Mutating a nanobody against a Prevotella DUF4406 protein

An isoleucine on a target strand offered its backbone for hydrogen bonding at this site, between a hydrophobic patch and a cluster of charged residues. The target was a DUF4406 domain-containing protein from Prevotella, possibly just one domain of it.

Target sequence: MNKRVYISLPITGRELEERRAYADKAAEKIREKSLDKEKIKTITPFEINEDPSLPYSQLMGKDIAALLECSAILLCKGWEKSKGCRLEKATADIYDLEILFEE

Starting nanobody: QVQLQESGGGLVQAGGSLRLSCAASGGTSSIYNMAWFRQAPGKAREFAAGITRLGIRTDYEDSVKGRFTISRDNAKNTMYLQMNSLKPEDTAVYYCAARLSKEFRGNYGPEQIDYWGKGTQVTVSS

The two are predicted to dock like this:
Amino acid sequence: MNKRVYISLPITGRELEERRAYADKAAEKIREKSLDKEKIKTITPFEINEDPSLPYSQLMGKDIAALLECSAILLCKGWEKSKGCRLEKATADIYDLEILFEE
Amino acid sequence: QVQLQESGGGLVQAGGSLRLSCAASGGTSSIYNMAWFRQAPGKAREFAAGITRLGIRTDYEDSVKGRFTISRDNAKNTMYLQMNSLKPEDTAVYYCAARLSKEFRGNYGPEQIDYWGKGTQVTVSS
Repeated sequence: MNKRVYISLPITGRELEERRAYADKAAEKIREKSLDKEKIKTITPFEINEDPSLPYSQLMGKDIAALLECSAILLCKGWEKSKGCRLEKATADIYDLEILFEE
Repeated sequence: QVQLQESGGGLVQAGGSLRLSCAASGGTSSIYNMAWFRQAPGKAREFAAGITRLGIRTDYEDSVKGRFTISRDNAKNTMYLQMNSLKPEDTAVYYCAARLSKEFRGNYGPEQIDYWGKGTQVTVSS
């Protein structure tokens, strides 16, 4: 059974293509460092929400739905000041996901 | 109440190998992260290796990287430490450690551990 890690990072108020690249790199790093890298999958908010023009409530709702299908969350640097990341961390804690932090 | 029991310690010549086991019992469903600590004579108890519940991430103290491998079998509620290329400096009491926290930040201090095993002696002779 493959394991899936949700990549949680600040996006609001930031340049989107830089954030997409950051998310992709963070996902690659966690797949590379996993003991079981053939079975580790990742998902980023940019893979979930291809249309960033949707209302924020719809984007966040889809992110939370995808997070609940994961077994772990990776909290990227800056998450403490991001409302979206804080909600995602709280969701992971409530639903007993593993909580990982970017190094 | 979680209980942790180590086994597999002993005397080994330098260059040799040992495999430690830590069997967990009691409320094991509450355990997320597990680790091995070690305490050399006259030194503080120090982090050696850690592993998340699902094994998605591990962490190792620098002096054991490449020689020690942590793993866990949740069906047996057992964590392992494979120790290869052992050196006299690896001589220590090895302790199994468990955390209830879902958070894995890598290297821990002993104050962050919720449950300890009794320890198993590893002695590496020249």

All structures, and all gains or losses in binding, came from computation rather than measurement. Numbering is sequential along each chain, without an antibody scheme, and every mutation was in the nanobody.

At the start, binder K102 and F104 in CDR3 paired their backbones with that isoleucine, target I99. CDR2 lay against target K3, V5, L35 and E98, while CDR1 reached target D96. This design was the first running best.

1. The first candidate combined G to Y at position 55 (CDR2) with K to Q at 102 and R to S at 105 (CDR3). It was predicted to bind far more weakly. No reliable pose emerged, so the cause stayed uncertain. Binder K102 had formed salt bridges with target D93 and D96, which glutamine cannot do, and binder R105 had rested on target F101.

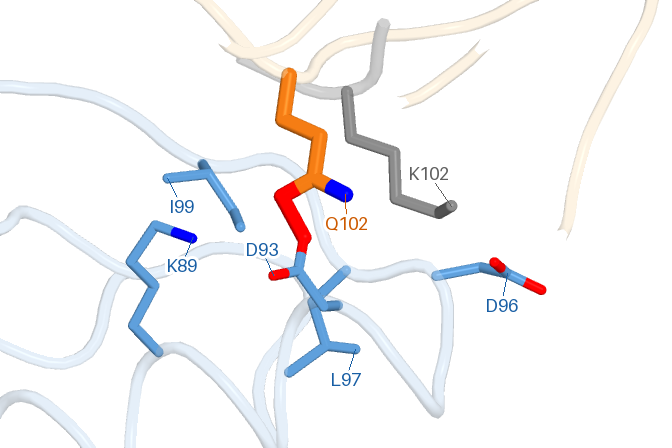
K to Q at position 102 near target D93, D96 and I99, with the old side chain gray, the new one orange and target residues blue. In every panel, a dashed line is a polar contact in that particular model; the text counts only contacts that most of the models share.

2. In CDR2, L to R at position 54 came with I to V at 56. Predicted binding was greatly reduced, and the complex could not be modelled confidently. The leucine had touched target K3 and E98, and the isoleucine target K3 and V5. Either the added charge or the smaller hydrophobic side chain could have been responsible.

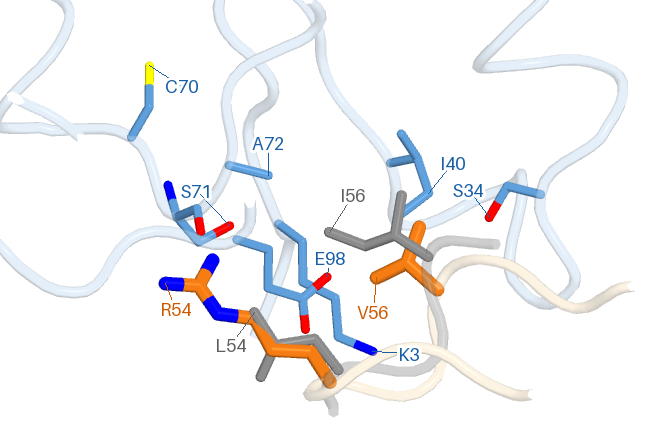
L to R at 54 and I to V at 56, laid onto the earlier pose near target K3, I40 and E98.

3. R to N at position 105 and Q to E at 112, both in CDR3, were far inferior by the score. The placement was unreliable. Binder Q112 had made no lasting contact, so losing the arginine's packing on target F101 was the likelier cause, though it was not isolated.

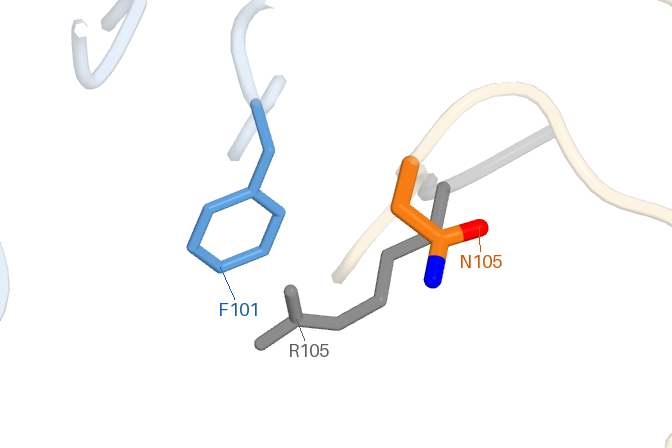
R to N at position 105 beside target F101.

4. This candidate carried L to D at position 54, R to F at 57 and R to Q at 105. It was predicted to bind much more weakly, with no dependable pose. Aspartate put an acid where leucine had met target E98, and phenylalanine lacked the side-chain donors of binder R57, which had bonded to target F101's backbone. Blame could not be divided.

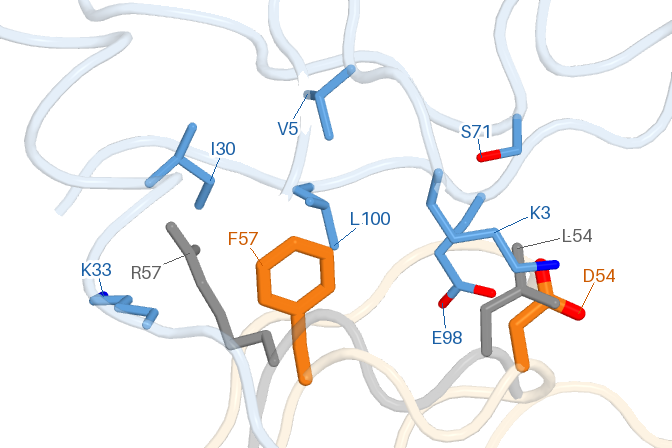
L to D at 54 and R to F at 57 among target K3, K33, E98 and L100.

5. Y to F at position 32 (CDR1), L to K at 54 and R to K at 57 sharply reduced predicted binding. Binder Y32 had hydrogen-bonded to the backbone of target D96, and phenylalanine has no hydroxyl to do so. Without a trustworthy pose, the lysines were equally suspect.

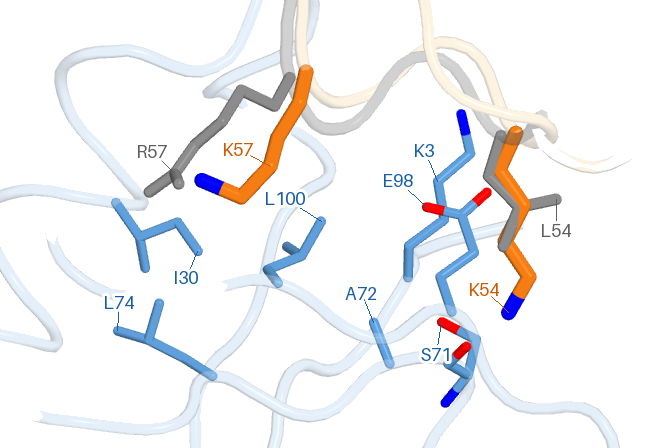
L to K at 54 and R to K at 57, laid onto the earlier pose near target K3, E98 and L100.

6. With only F to Y at position 104 in CDR3, the nanobody was predicted to bind more tightly and became the running best. The tyrosine kept the backbone bond to target I99, added one to target F101 and packed on target L100. Binder G55 and T58 gained backbone bonds to target L35 and K33, while binder Y32 and K102 lost some packing. The new hydroxyl showed no bond, so the benefit may have come from a reseated interface.

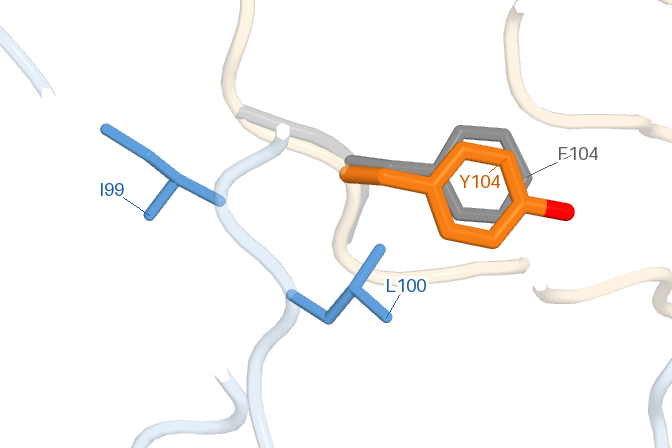
F to Y at position 104 beside target I99 and L100.

7. Next came R to W at position 57 and K to N at 102. Predicted binding improved, and both were carried forward. The arginine had formed a salt bridge with the target's E103 but sat near the like charge of target K33. Tryptophan packed on target K29, I30, K33 and L100, plausibly suiting that patch because lysine stems are also nonpolar. Asparagine gave up the lysine's salt bridges, but bonded to target L97's backbone and packed on target I99. Neither mutation could be credited alone.

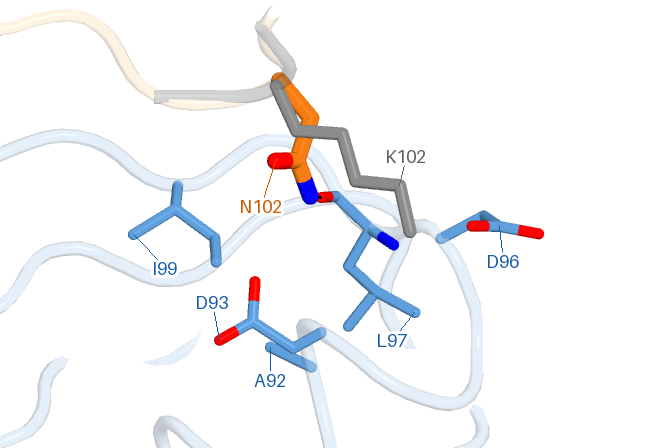
K to N at position 102 near target D93, D96, L97 and I99.

8. S to F at position 29 (CDR1), L to S at 54 and I to L at 113 (CDR3) were superior by the score, giving a new running best. Only position 54 touched the target. Serine traded the leucine's packing for an additional hydrogen bond to target E98, and binder R53 gained a salt bridge and hydrogen bond to target D96. Binder T52 and G55 lost bonds. A small hydroxyl probably suited the acid, although the other mutations could have acted indirectly.

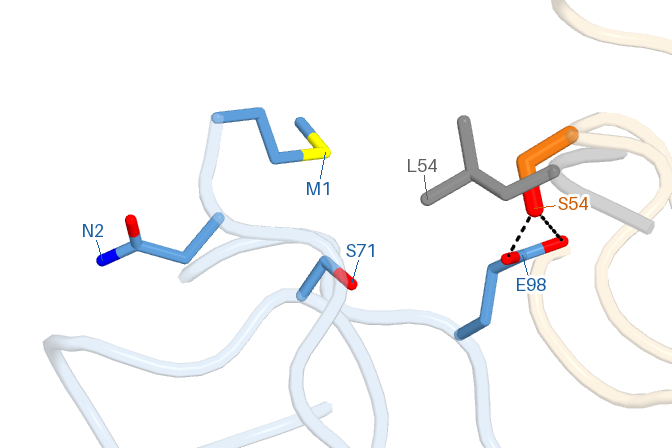
L to S at position 54 near target M1 and E98.

9. A candidate with T to N at position 52, I to W at 56 and N to K at 102 was predicted to bind far more weakly. The new asparagine and tryptophan both bonded to target E98, and the tryptophan packed more widely than isoleucine had. However, binder R53 and S54 lost their backbone bonds to E98, and the lysine swapped the bond to target L97 for a salt bridge with target D93. The added contacts may have displaced better ones.

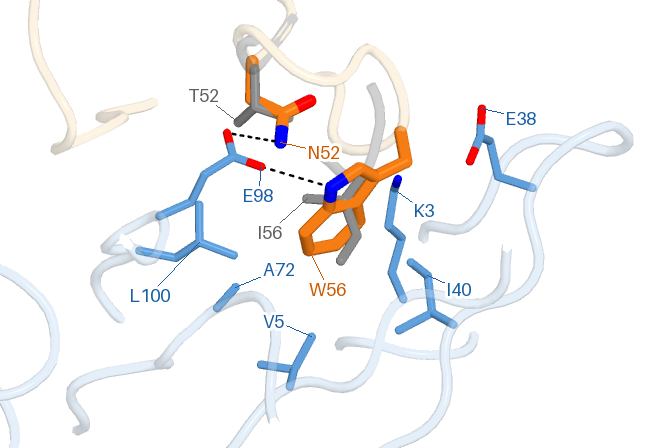
T to N at 52 and I to W at 56 among target K3, V5, I40 and E98.

10. E to K at position 103 in CDR3, on its own, greatly reduced predicted binding. The glutamate had formed a salt bridge with target K89 and packed on target I99 and F101, whereas lysine held no lasting contact. Binder N102 and Y104 also lost their backbone bonds to I99. The acid apparently anchored the loop, despite lying near target D93.

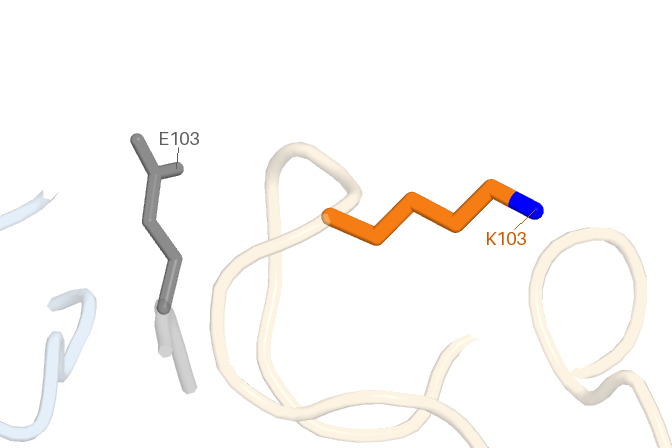
E to K at position 103, with the old binder laid onto the new pose and no target residue close enough to draw.

11. S to R at position 30 in CDR1 left predicted binding essentially unchanged and was not kept. Neither side chain engaged the target steadily, and new packing of binder S54 on target K3 made no evident difference.

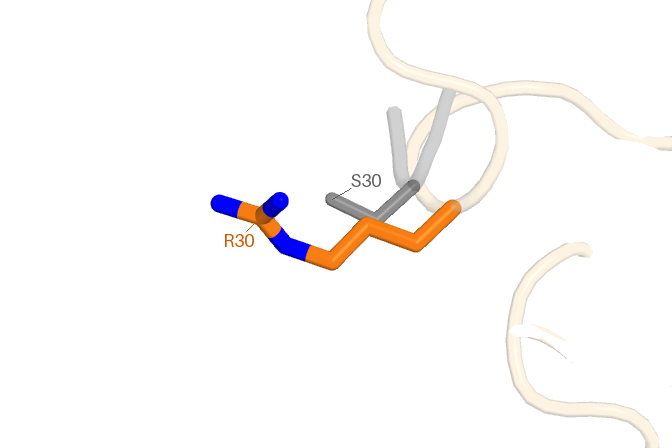
S to R at position 30, with no target residue close enough to draw.

12. T to S at position 52, T to A at 58 and R to M at 99 (CDR3) came out about level by the score, so the running best stayed. Serine bonded to target E98, which threonine had only grazed, while alanine lost the packing on target L35. These effects may have cancelled. Binder position 99 made no steady contact either way.

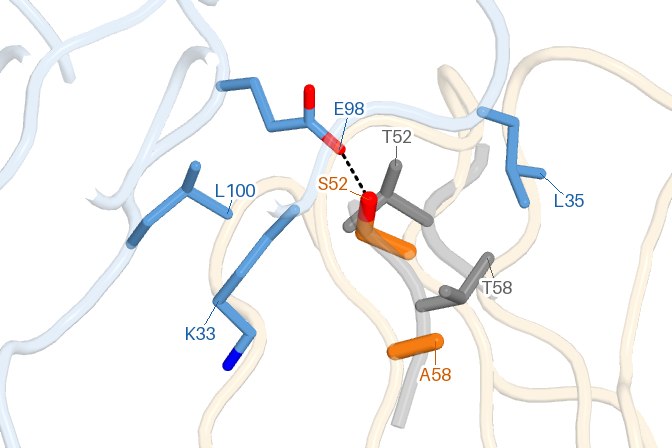
T to S at 52 and T to A at 58 near target K33, L35 and E98.

13. CDR3 received N to Q at position 102, E to I at 103 and R to K at 105. The result was predicted to bind much more weakly and had no credible pose. Isoleucine could not keep the salt bridge to target K89, consistent with candidate 10. The longer glutamine might also have fitted poorly where asparagine had bonded to target D93 and L97.

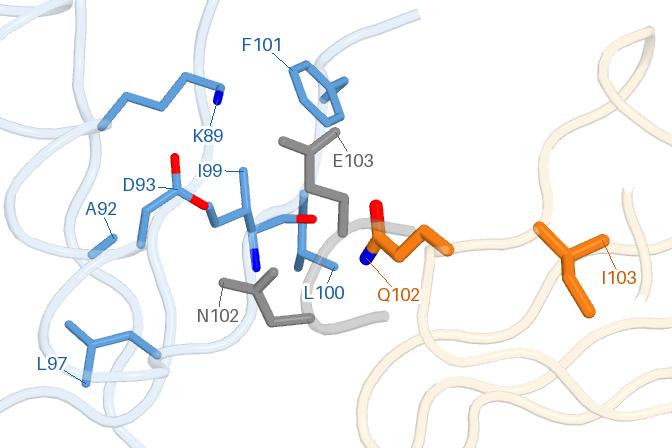
N to Q at 102 and E to I at 103, laid onto the earlier pose near target K89, D93 and I99.

14. R to G at position 53, I to V at 56 and R to K at 105 were far inferior by the score, and the pose was uncertain. Glycine removed the side chain that had paired with target D96, and valine offered less bulk toward target V5 and I40. The individual costs could not be separated.

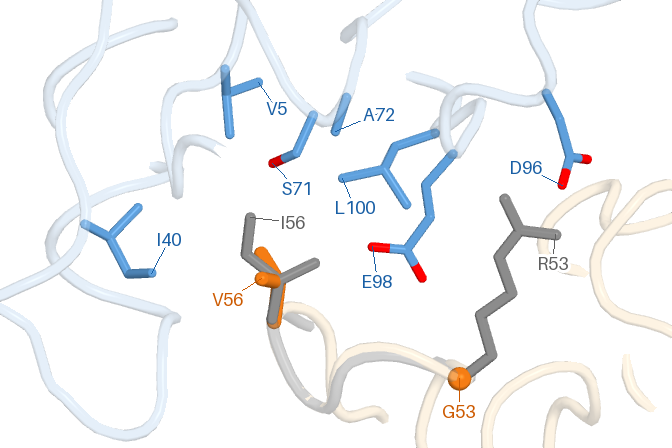
R to G at 53 and I to V at 56, laid onto the earlier pose near target V5, I40 and D96.

15. With I to L at position 56, T to A at 58 and Y to F at 104, the candidate was predicted to bind more tightly and became the running best. Leucine left target V5, still packed on target I40, and bonded through its backbone to target S34 and L35. Binder W57 gained packing on target V5 and S34, plus a bond to target I30's backbone. Alanine kept the contact with L35. Phenylalanine kept the bond to target I99 and packed on target L100, so the hydroxyl looked dispensable here. A better-seated CDR2 was a plausible explanation.

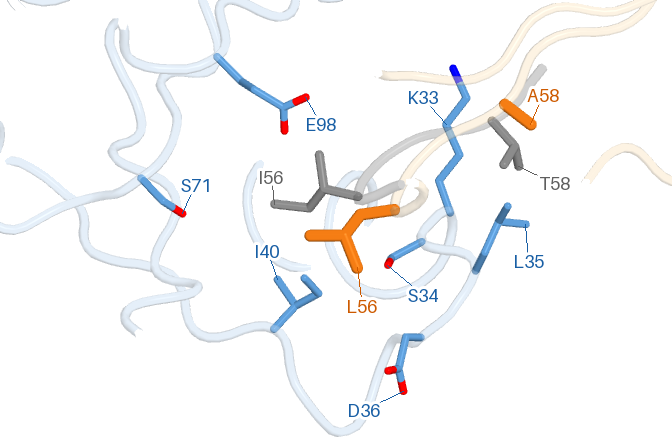
I to L at 56 and T to A at 58 near target S34, L35 and I40.

16. Predicted binding was heavily reduced by R to L at position 53, N to R at 102 and R to I at 105. Leucine still packed on target E98 but lost the bonds to target D96. The new arginine paired with D96, giving up the asparagine's bonds to target D93 and L97, and isoleucine lost touch with target F101. Moving the salt bridge apparently did not offset these losses.

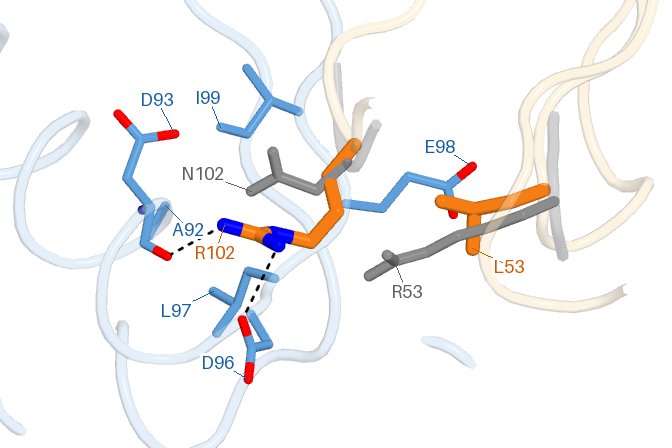
R to L at 53 and N to R at 102 near target D93, D96 and E98.

17. W to R at position 57 and N to K at 102 reversed the mutations of candidate 7. This version was predicted to bind far more weakly and could not be placed reliably. It gave up both the tryptophan's broad packing and the asparagine's hydrogen bonding, supporting the value of that pair without separating them.

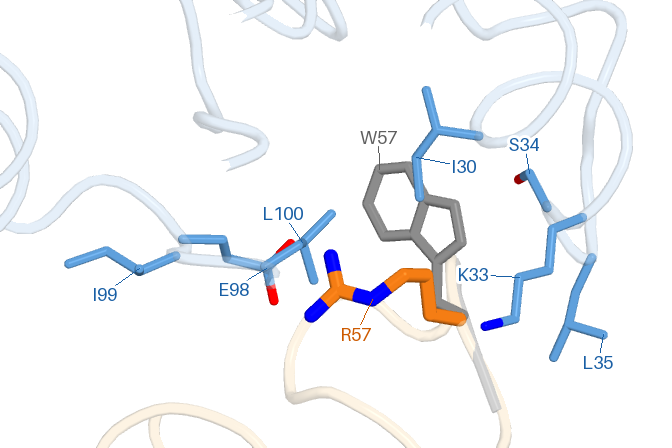
W to R at position 57, laid onto the earlier pose near target I30, K33 and L100.

18. Y to R at position 32, together with W to R at 57 and N to K at 102, was far inferior by the score. Binder R32 paired with target D96, where the tyrosine no longer made contact. Binder R57 paired with the target's E103, and binder K102 with target D93 and D96. Yet R57 packed less widely than tryptophan and sat near target K33, while binder R53 and L56 lost hydrogen bonds. Salt bridges seemed a poor substitute for close fit.

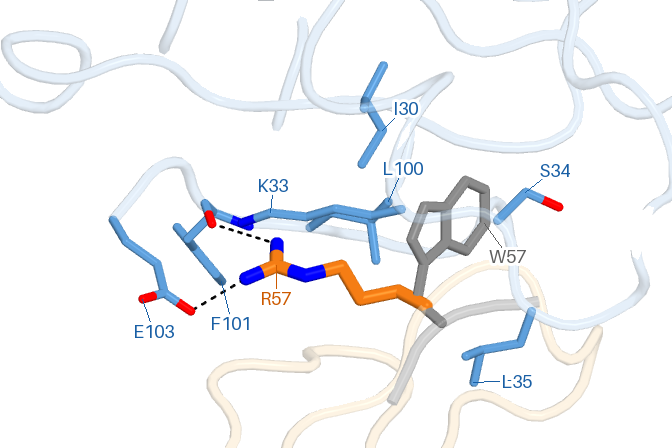
W to R at position 57 among target I30, K33, L100 and E103.

19. I to L at position 51 and G to V at 55, both in CDR2, accompanied N to K at 102. Predicted binding was greatly reduced, with no convincing pose. The isoleucine had packed on target L35 and the glycine had just brushed it. Valine may have restricted the loop, but lysine at 102 had also appeared in other weak candidates.

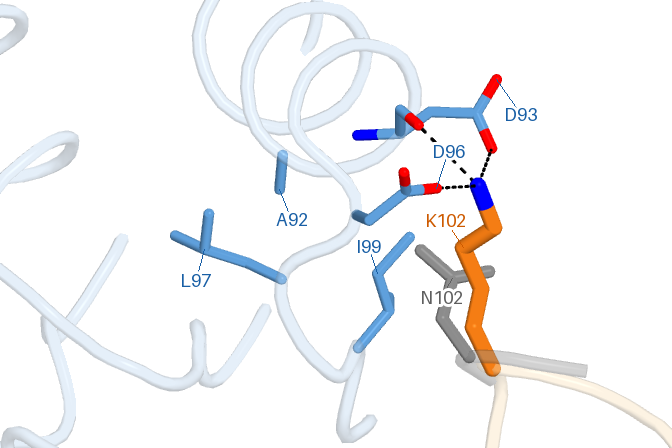
N to K at position 102 near target D93, D96, L97 and I99.

Candidate 15 was the overall best, with a confidently modelled interface and far tighter predicted binding than the start. It carried F29, S54, L56, W57, A58, N102 and L113, with position 104 back to phenylalanine.

Final nanobody: QVQLQESGGGLVQAGGSLRLSCAASGGTFSIYNMAWFRQAPGKAREFAAGITRSGLWADYEDSVKGRFTISRDNAKNTMYLQMNSLKPEDTAVYYCAARLSNEFRGNYGPEQLDYWGKGTQVTVSS

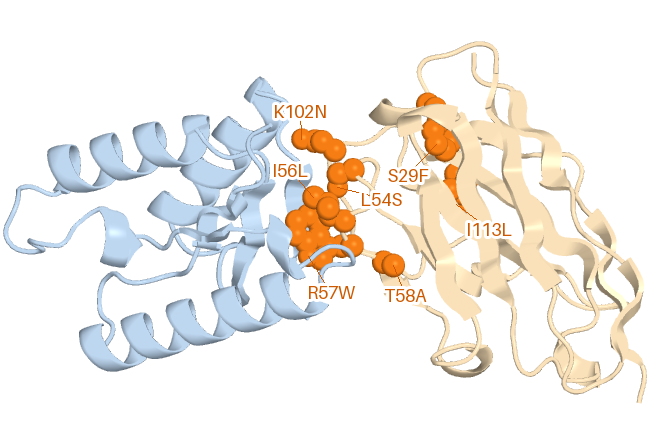
The final complex, with the target pale blue, the binder pale orange and side chains that differ from the start as orange spheres.

For this target, the predictions favored a CDR3 whose backbone paired with target I99. They favored asparagine at binder position 102 for target D93 and L97, glutamate at 103 for target K89, an aromatic ring at 104 beside target L100, and arginine at 105 on target F101. In CDR2, they favored arginine at 53 for target D96, serine at 54 for target E98, leucine at 56 against target I40, and tryptophan at 57 across target V5, I30, K33 and L100.

The clearest thing to avoid was reversing the charge at binder position 103. Candidates also fared badly with a charge at 54, with glycine replaced at 55, with either arginine at 53 or 105 removed, or with long basic side chains restored at 57 and 102. Those mutations always came with others, so they were less certain warnings.